Mutating a nanobody against a TilS substrate-binding domain

Target sequence: APAVRGRVWRRLLVAGGAPAGQLSARHTDACDRLVTDWHGQGPVHVPGPCLVRRREGRVHIEPHPRVE

Starting nanobody: QVQLVESGGGLVQTGDSLRLSCAASGRTFGIVTMGWFRQAPGKERELVAAISWSDGTTYYADFAKGRFTISRDNAKNMLYLRMSSLKPEDTAVYYCAASTVIDPLNIANKDTYWGQGTQVTVSS

Predicted structure:
Amino acid sequence: APAVRGRVWRRLLVAGGAPAGQLSARHTDACDRLVTDWHGQGPVHVPGPCLVRRREGRVHIEPHPRVE
Amino acid sequence: QVQLVESGGGLVQTGDSLRLSCAASGRTFGIVTMGWFRQAPGKERELVAAISWSDGTTYYADFAKGRFTISRDNAKNMLYLRMSSLKPEDTAVYYCAASTVIDPLNIANKDTYWGQGTQVTVSS
Repeated sequence: APAVRGRVWRRLLVAGGAPAGQLSARHTDACDRLVTDWHGQGPVHVPGPCLVRRREGRVHIEPHPRVE
Repeated sequence: QVQLVESGGGLVQTGDSLRLSCAASGRTFGIVTMGWFRQAPGKERELVAAISWSDGTTYYADFAKGRFTISRDNAKNMLYLRMSSLKPEDTAVYYCAASTVIDPLNIANKDTYWGQGTQVTVSS
């Protein structure tokens, strides 16, 4: 169910380093679409040190490049 | 970057138990799956067990079910593999693995972090 998947995504993102208090349904829905509605879209930007990307058929929680 | 150090391997007899440990250190951002692989001489590295770091969900290869238990200690950044009822065919180098992929069954990929391995030898 979408609500269950949203809670799973929040746990995954926090496990990868995202600050729990800054995550919203906007973030988890975008991540979920990498699995449920794939169109070749680019990485999902979420709060914290990582972004979420689908590449070579697999979904990764990757550290994003350094920013100024 | 993540460093993985395995310990606990050794020479044991058929039927013995052994606990492998893996200490994870360094930068762990994005690491959400961990697991154990093994490689016997002349064979491909194969998954033994895997765990999701987010909720503790576990997966086991068929040969490991009922005999091996993967577990974690998040506070210590430790991964464990308790092996019981060991058989000579369990003889292999056991590797700790960590990955940014969200699916534990896909831990092995070009970006996987691997430890150095620990030898387990089971004699008859």

The target is a TilS substrate-binding domain-containing protein from Intrasporangiaceae, possibly just one domain of it. The site combines a helical patch (W9, R11, L12, A15, G16), strand residues (C50, R55 and R58 through P63) and nearby loops. Numbering runs sequentially along each chain, with no antibody scheme, and every mutation is in the binder. All structures and outcomes here are computed predictions, not laboratory measurements.

The first trial changes V to K at position 32, in CDR1, and is predicted to hurt binding severely. The valine rests against target A15 and I61, whereas the variant cannot be placed reliably. A long, charged side chain probably suits this nonpolar patch poorly.

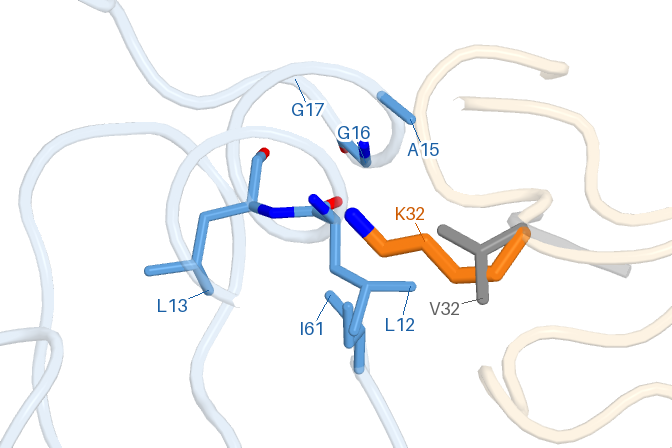
V to K at position 32, overlaid on the earlier pose near target A15 and I61, with the old side chain gray, the new one orange and target residues blue. Here and below, any dashes link polar atoms that lie close in one sampled model; a bond that most other predictions lack is treated as absent in the text.

Swap in D to L at position 55 and N to T at position 109, and the predicted binder ends up far weaker. Binder D55, in CDR2, only grazes target R11, and N109, in CDR3, grazes target R58 and H60. The variant has no dependable binding mode, and neither mutation can be blamed alone.

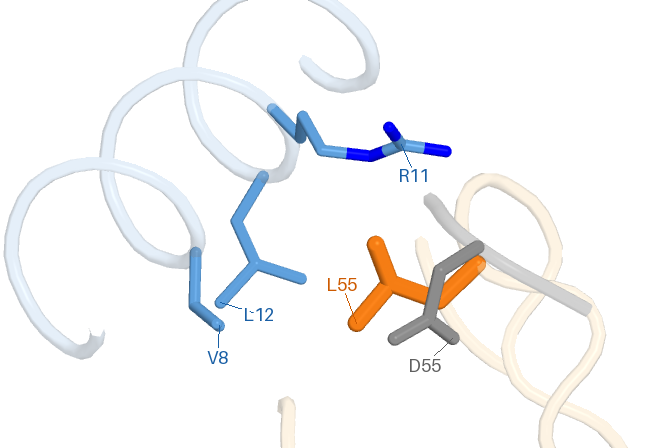
D to L at position 55, with target V8, R11 and L12.

The binder with A to S at position 108 is expected to bind much less avidly than the running best. This CDR3 alanine hydrogen-bonds to target R58 through its backbone. Serine has the same backbone atoms, so that contact does not explain why the modelled complex becomes uncertain.

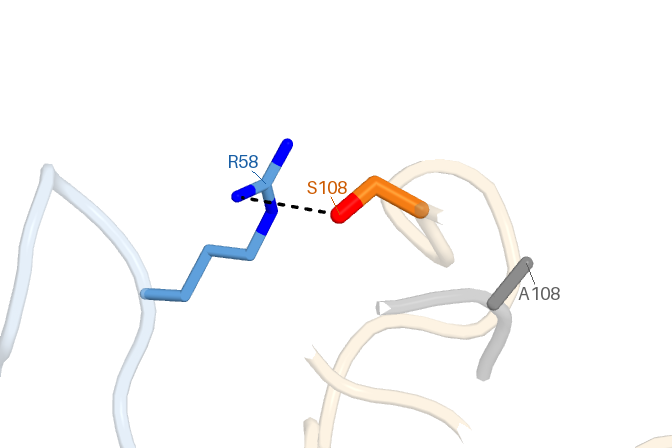
A to S at position 108, with target R58.

The predicted effect of N to E at position 109 is a large reduction in binding. A negative charge might seem a good match for target R58 and H60, which the asparagine brushes, yet no credible arrangement emerges. Nearby opposite charge is evidently no guarantee.

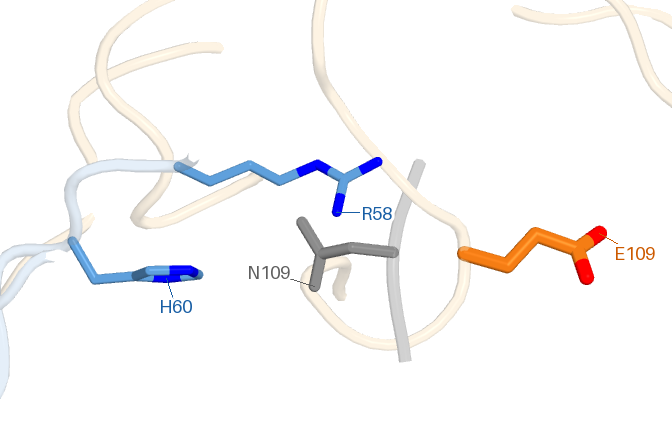
N to E at position 109, with target R58 and H60.

Changing D to E at position 55 is predicted to hurt binding badly. The mutation keeps the charge near target R11 and adds only a methylene, but the variant's placement is unresolved. The aspartate's faint contact offers no clear explanation.

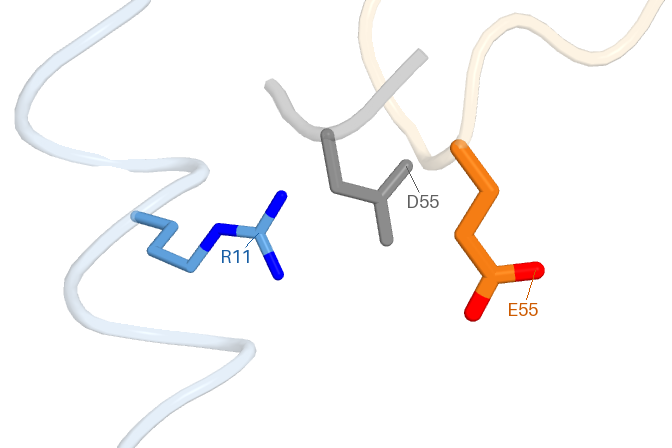
D to E at position 55, with target R11.

Put in T to W at position 100, in CDR3, and the modelled binder becomes much weaker. The threonine hydrogen-bonds to target H60, lies against target I61 and pairs with the I61 backbone. Tryptophan yields no reliable complex, plausibly because it is too bulky where the two backbones meet.

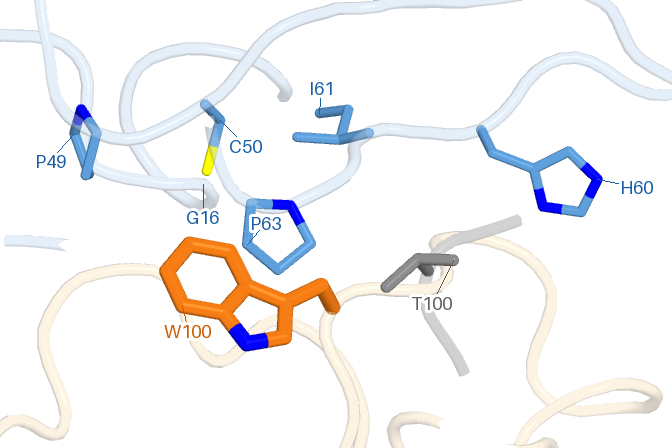
T to W at position 100, with target residues including H60, I61 and P63.

With G to R at position 30, the binder is expected to hold the target far less avidly. This CDR1 glycine makes a backbone-to-backbone hydrogen bond with target G16. So close an approach may leave little room for a side chain, and the arginine variant finds no convincing fit.

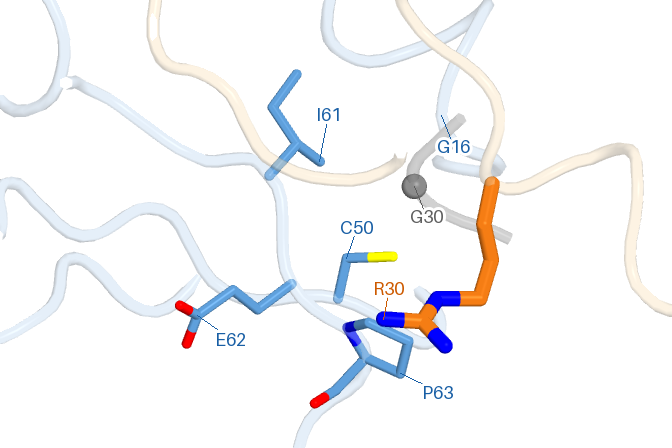
G to R at position 30, overlaid on the earlier pose near target G16, I61 and P63.

The computed effect of F to N at position 29 together with S to E at position 54 is a steep drop in binding. Binder F29 leans on target P49, and S54 sits against target R11 and L12. The pair removes an aromatic ring and brings charge beside a leucine; either could account for the uncertain complex.

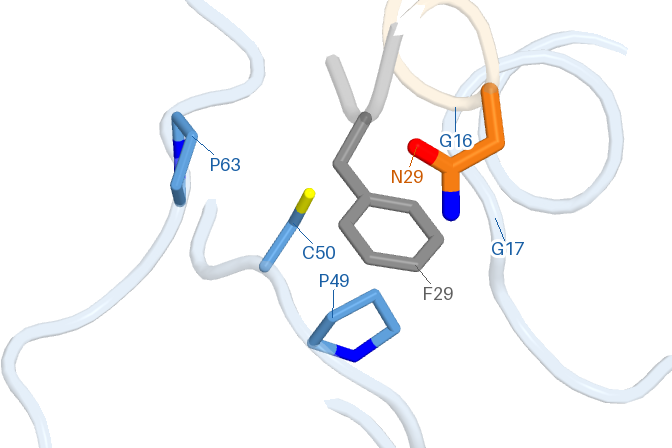
F to N at position 29, overlaid on the earlier pose near target G17 and P49.

Changing N to E at position 106, in CDR3, is predicted to help binding. Both side chains lie against target R58. Elsewhere, binder N109 settles against R58, binder K110 gains packing and a salt bridge with target E56, and binder A108 loses its hydrogen bond to R58. The glutamate shows no salt bridge of its own, so the gain may reflect general charge attraction or a resettled loop. This design becomes the running best.

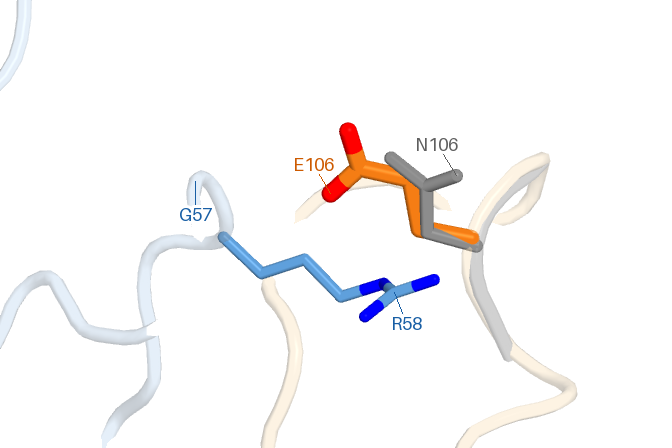
N to E at position 106, with target G57 and R58.

Introduce F to T at position 29 and T to Q at position 100, and the predicted binder is far weaker than the running best. The ring against target P49 is gone, and a longer side chain occupies the position beside target H60 and I61. The variant cannot be positioned with confidence, and the two effects are inseparable.

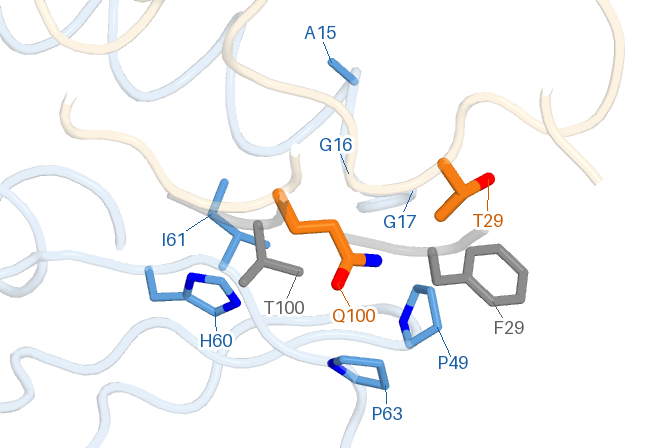
F to T at position 29 and T to Q at position 100, with target residues including P49, H60 and I61.

The binder with R to Y at position 27, in CDR1, is expected to bind more avidly than the running best. The arginine hydrogen-bonds to the backbone of target H64 and touches target R66; the tyrosine lies against target P63 instead. Binder K110 also loses its packing with target E56. Aromatic rings pair well with proline, and removing a positive charge beside R66 may help too. The tyrosine is carried forward with E106.

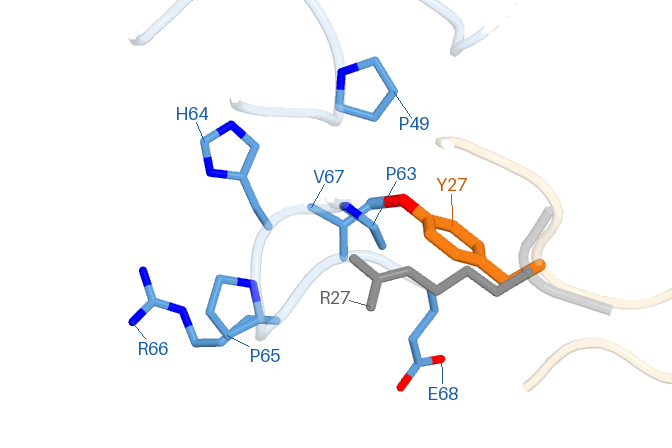
R to Y at position 27, with target residues including P63, H64 and R66.

The predicted effect of D to I at position 111, in CDR3, is a large loss of binding. The aspartate forms a salt bridge with target R55, which isoleucine cannot do. The variant has no trustworthy placement, suggesting that this charge pair helps anchor the loop.

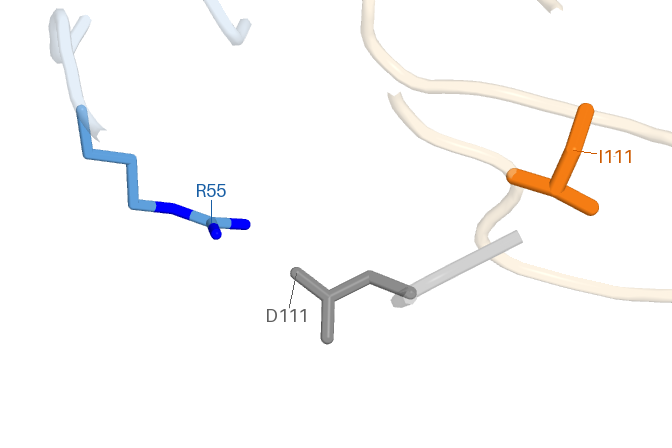
D to I at position 111, overlaid on the earlier pose near target R55.

Changing I to M at position 102, in CDR3, is predicted to hurt binding greatly. The isoleucine nestles among target W9, L12, V59 and I61 and hydrogen-bonds backbone to backbone with V59. Methionine is also hydrophobic, yet leaves the complex poorly defined. The pocket probably prefers isoleucine's compact, branched shape, which also favors an extended backbone.

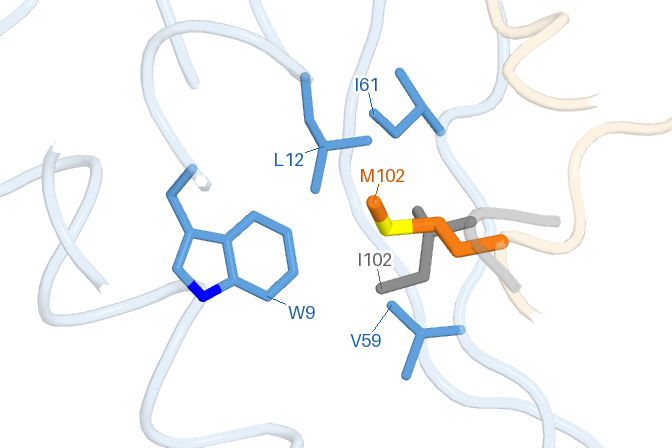
I to M at position 102, overlaid on the earlier pose with target W9, L12, V59 and I61.

Swap in G to S at position 30 and T to D at position 100, and the modelled binder ends up much weaker, with no settled binding mode. Both original residues make backbone bonds, to target G16 and I61 respectively. Crowding at position 30 would fit the arginine result, but an acid beside target I61 could equally be responsible.

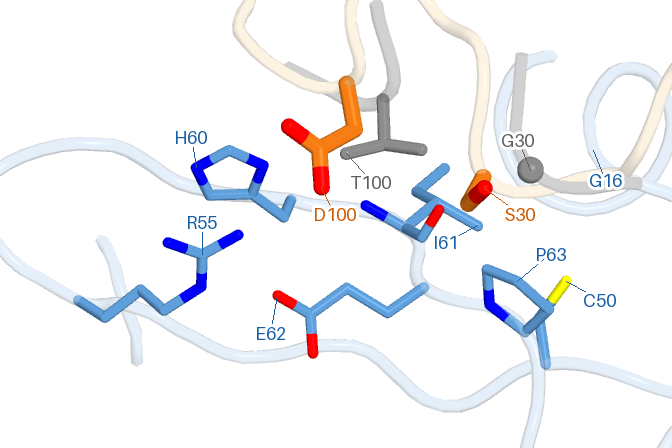
G to S at position 30 and T to D at position 100, with target residues including G16, H60 and I61.

With F to W at position 29 and S to Y at position 54, the binder is expected to bind far less avidly. In the running best, the phenylalanine contacts target G17 and P49, and the serine contacts target R11 and L12. Both replacements are bulkier, so either might crowd the interface, and no reliable arrangement appears.

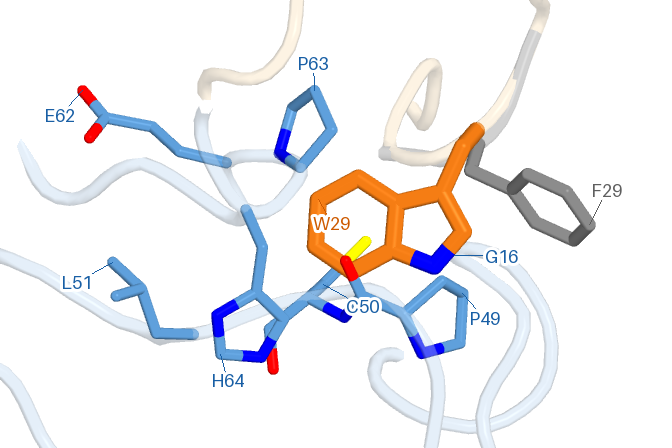
F to W at position 29, with target residues including G16, P49 and P63.

The predicted effect of T to G at position 100 with K to P at position 110 is an improvement in binding. Glycine gives up the hydrogen bond to target H60 and the packing against target I61, but keeps the backbone bond to I61. Proline only brushes target R58 and removes a positive charge that sat near target R55, although binder D111 now lies near the like-charged target E62. Less crowding, less repulsion or a stiffer loop could each contribute, and neither mutation is tested alone. Both join the running best.

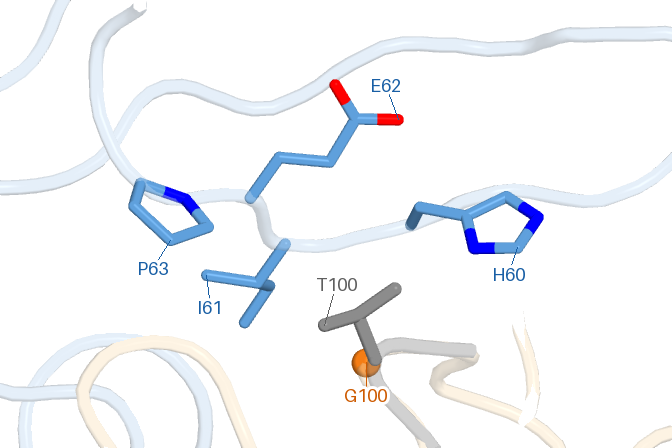
T to G at position 100, with target H60, I61, E62 and P63.

Changing S to R at position 54 is predicted to hurt binding sharply. The serine fits against target R11 and L12, while the arginine variant has no clear placement. Repulsion from R11 is possible, but limited space better fits all the replacements tried here, since the glutamate and tyrosine in the paired trials are also larger than serine.

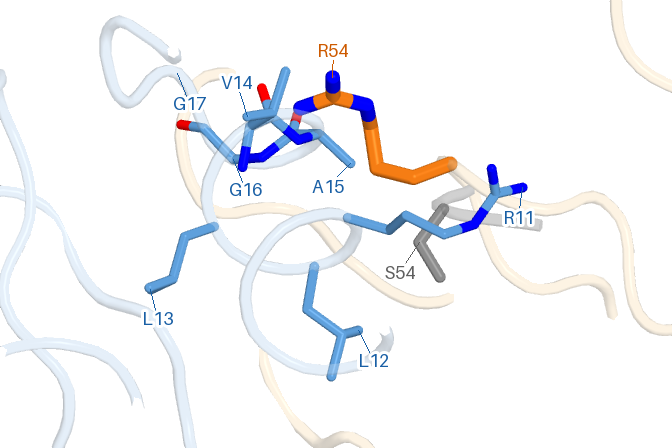
S to R at position 54, overlaid on the earlier pose near target R11, L12 and A15.

The overall best design carries R to Y at position 27, T to G at position 100, N to E at position 106 and K to P at position 110. It is predicted to bind far better than the start, though its modelled interface is only moderately confident.

Final nanobody: QVQLVESGGGLVQTGDSLRLSCAASGYTFGIVTMGWFRQAPGKERELVAAISWSDGTTYYADFAKGRFTISRDNAKNMLYLRMSSLKPEDTAVYYCAASGVIDPLEIANPDTYWGQGTQVTVSS

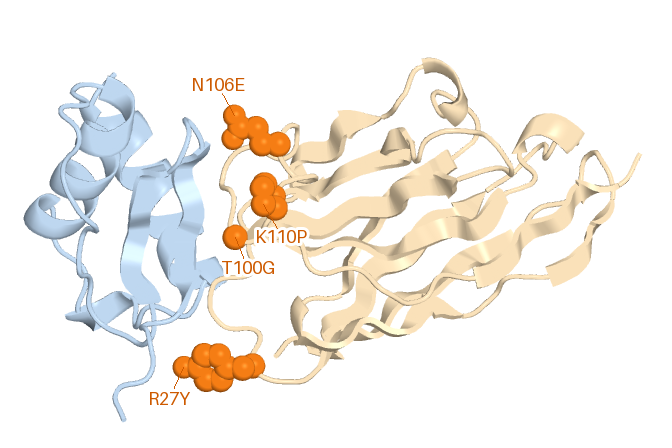
The whole final complex, with the target pale blue, the binder pale orange and side chains that differ from the start as orange spheres.

For this target, the predictions favor a CDR3 that pairs its backbone with target V59 and I61, with a small residue at binder position 100 and isoleucine at 102 filling the hydrophobic pocket. They favor acidic binder residues at 106 and 111, facing target R58 and R55, and proline at 110 in combination with glycine at 100. In CDR1 they favor tyrosine at 27 against target P63, glycine at 30 against target G16 and valine at 32 against the nonpolar patch. Phenylalanine at 29, beside target P49, is worth keeping, though it is only ever changed in paired trials, and position 54 should stay small.

The predictions argue against charge at binder position 32, bulk at 30, 54 or 100, and losing the acid at 111. They also warn against treating light contacts as free to change: D55, A108 and N109 of the binder each respond badly to a modest mutation.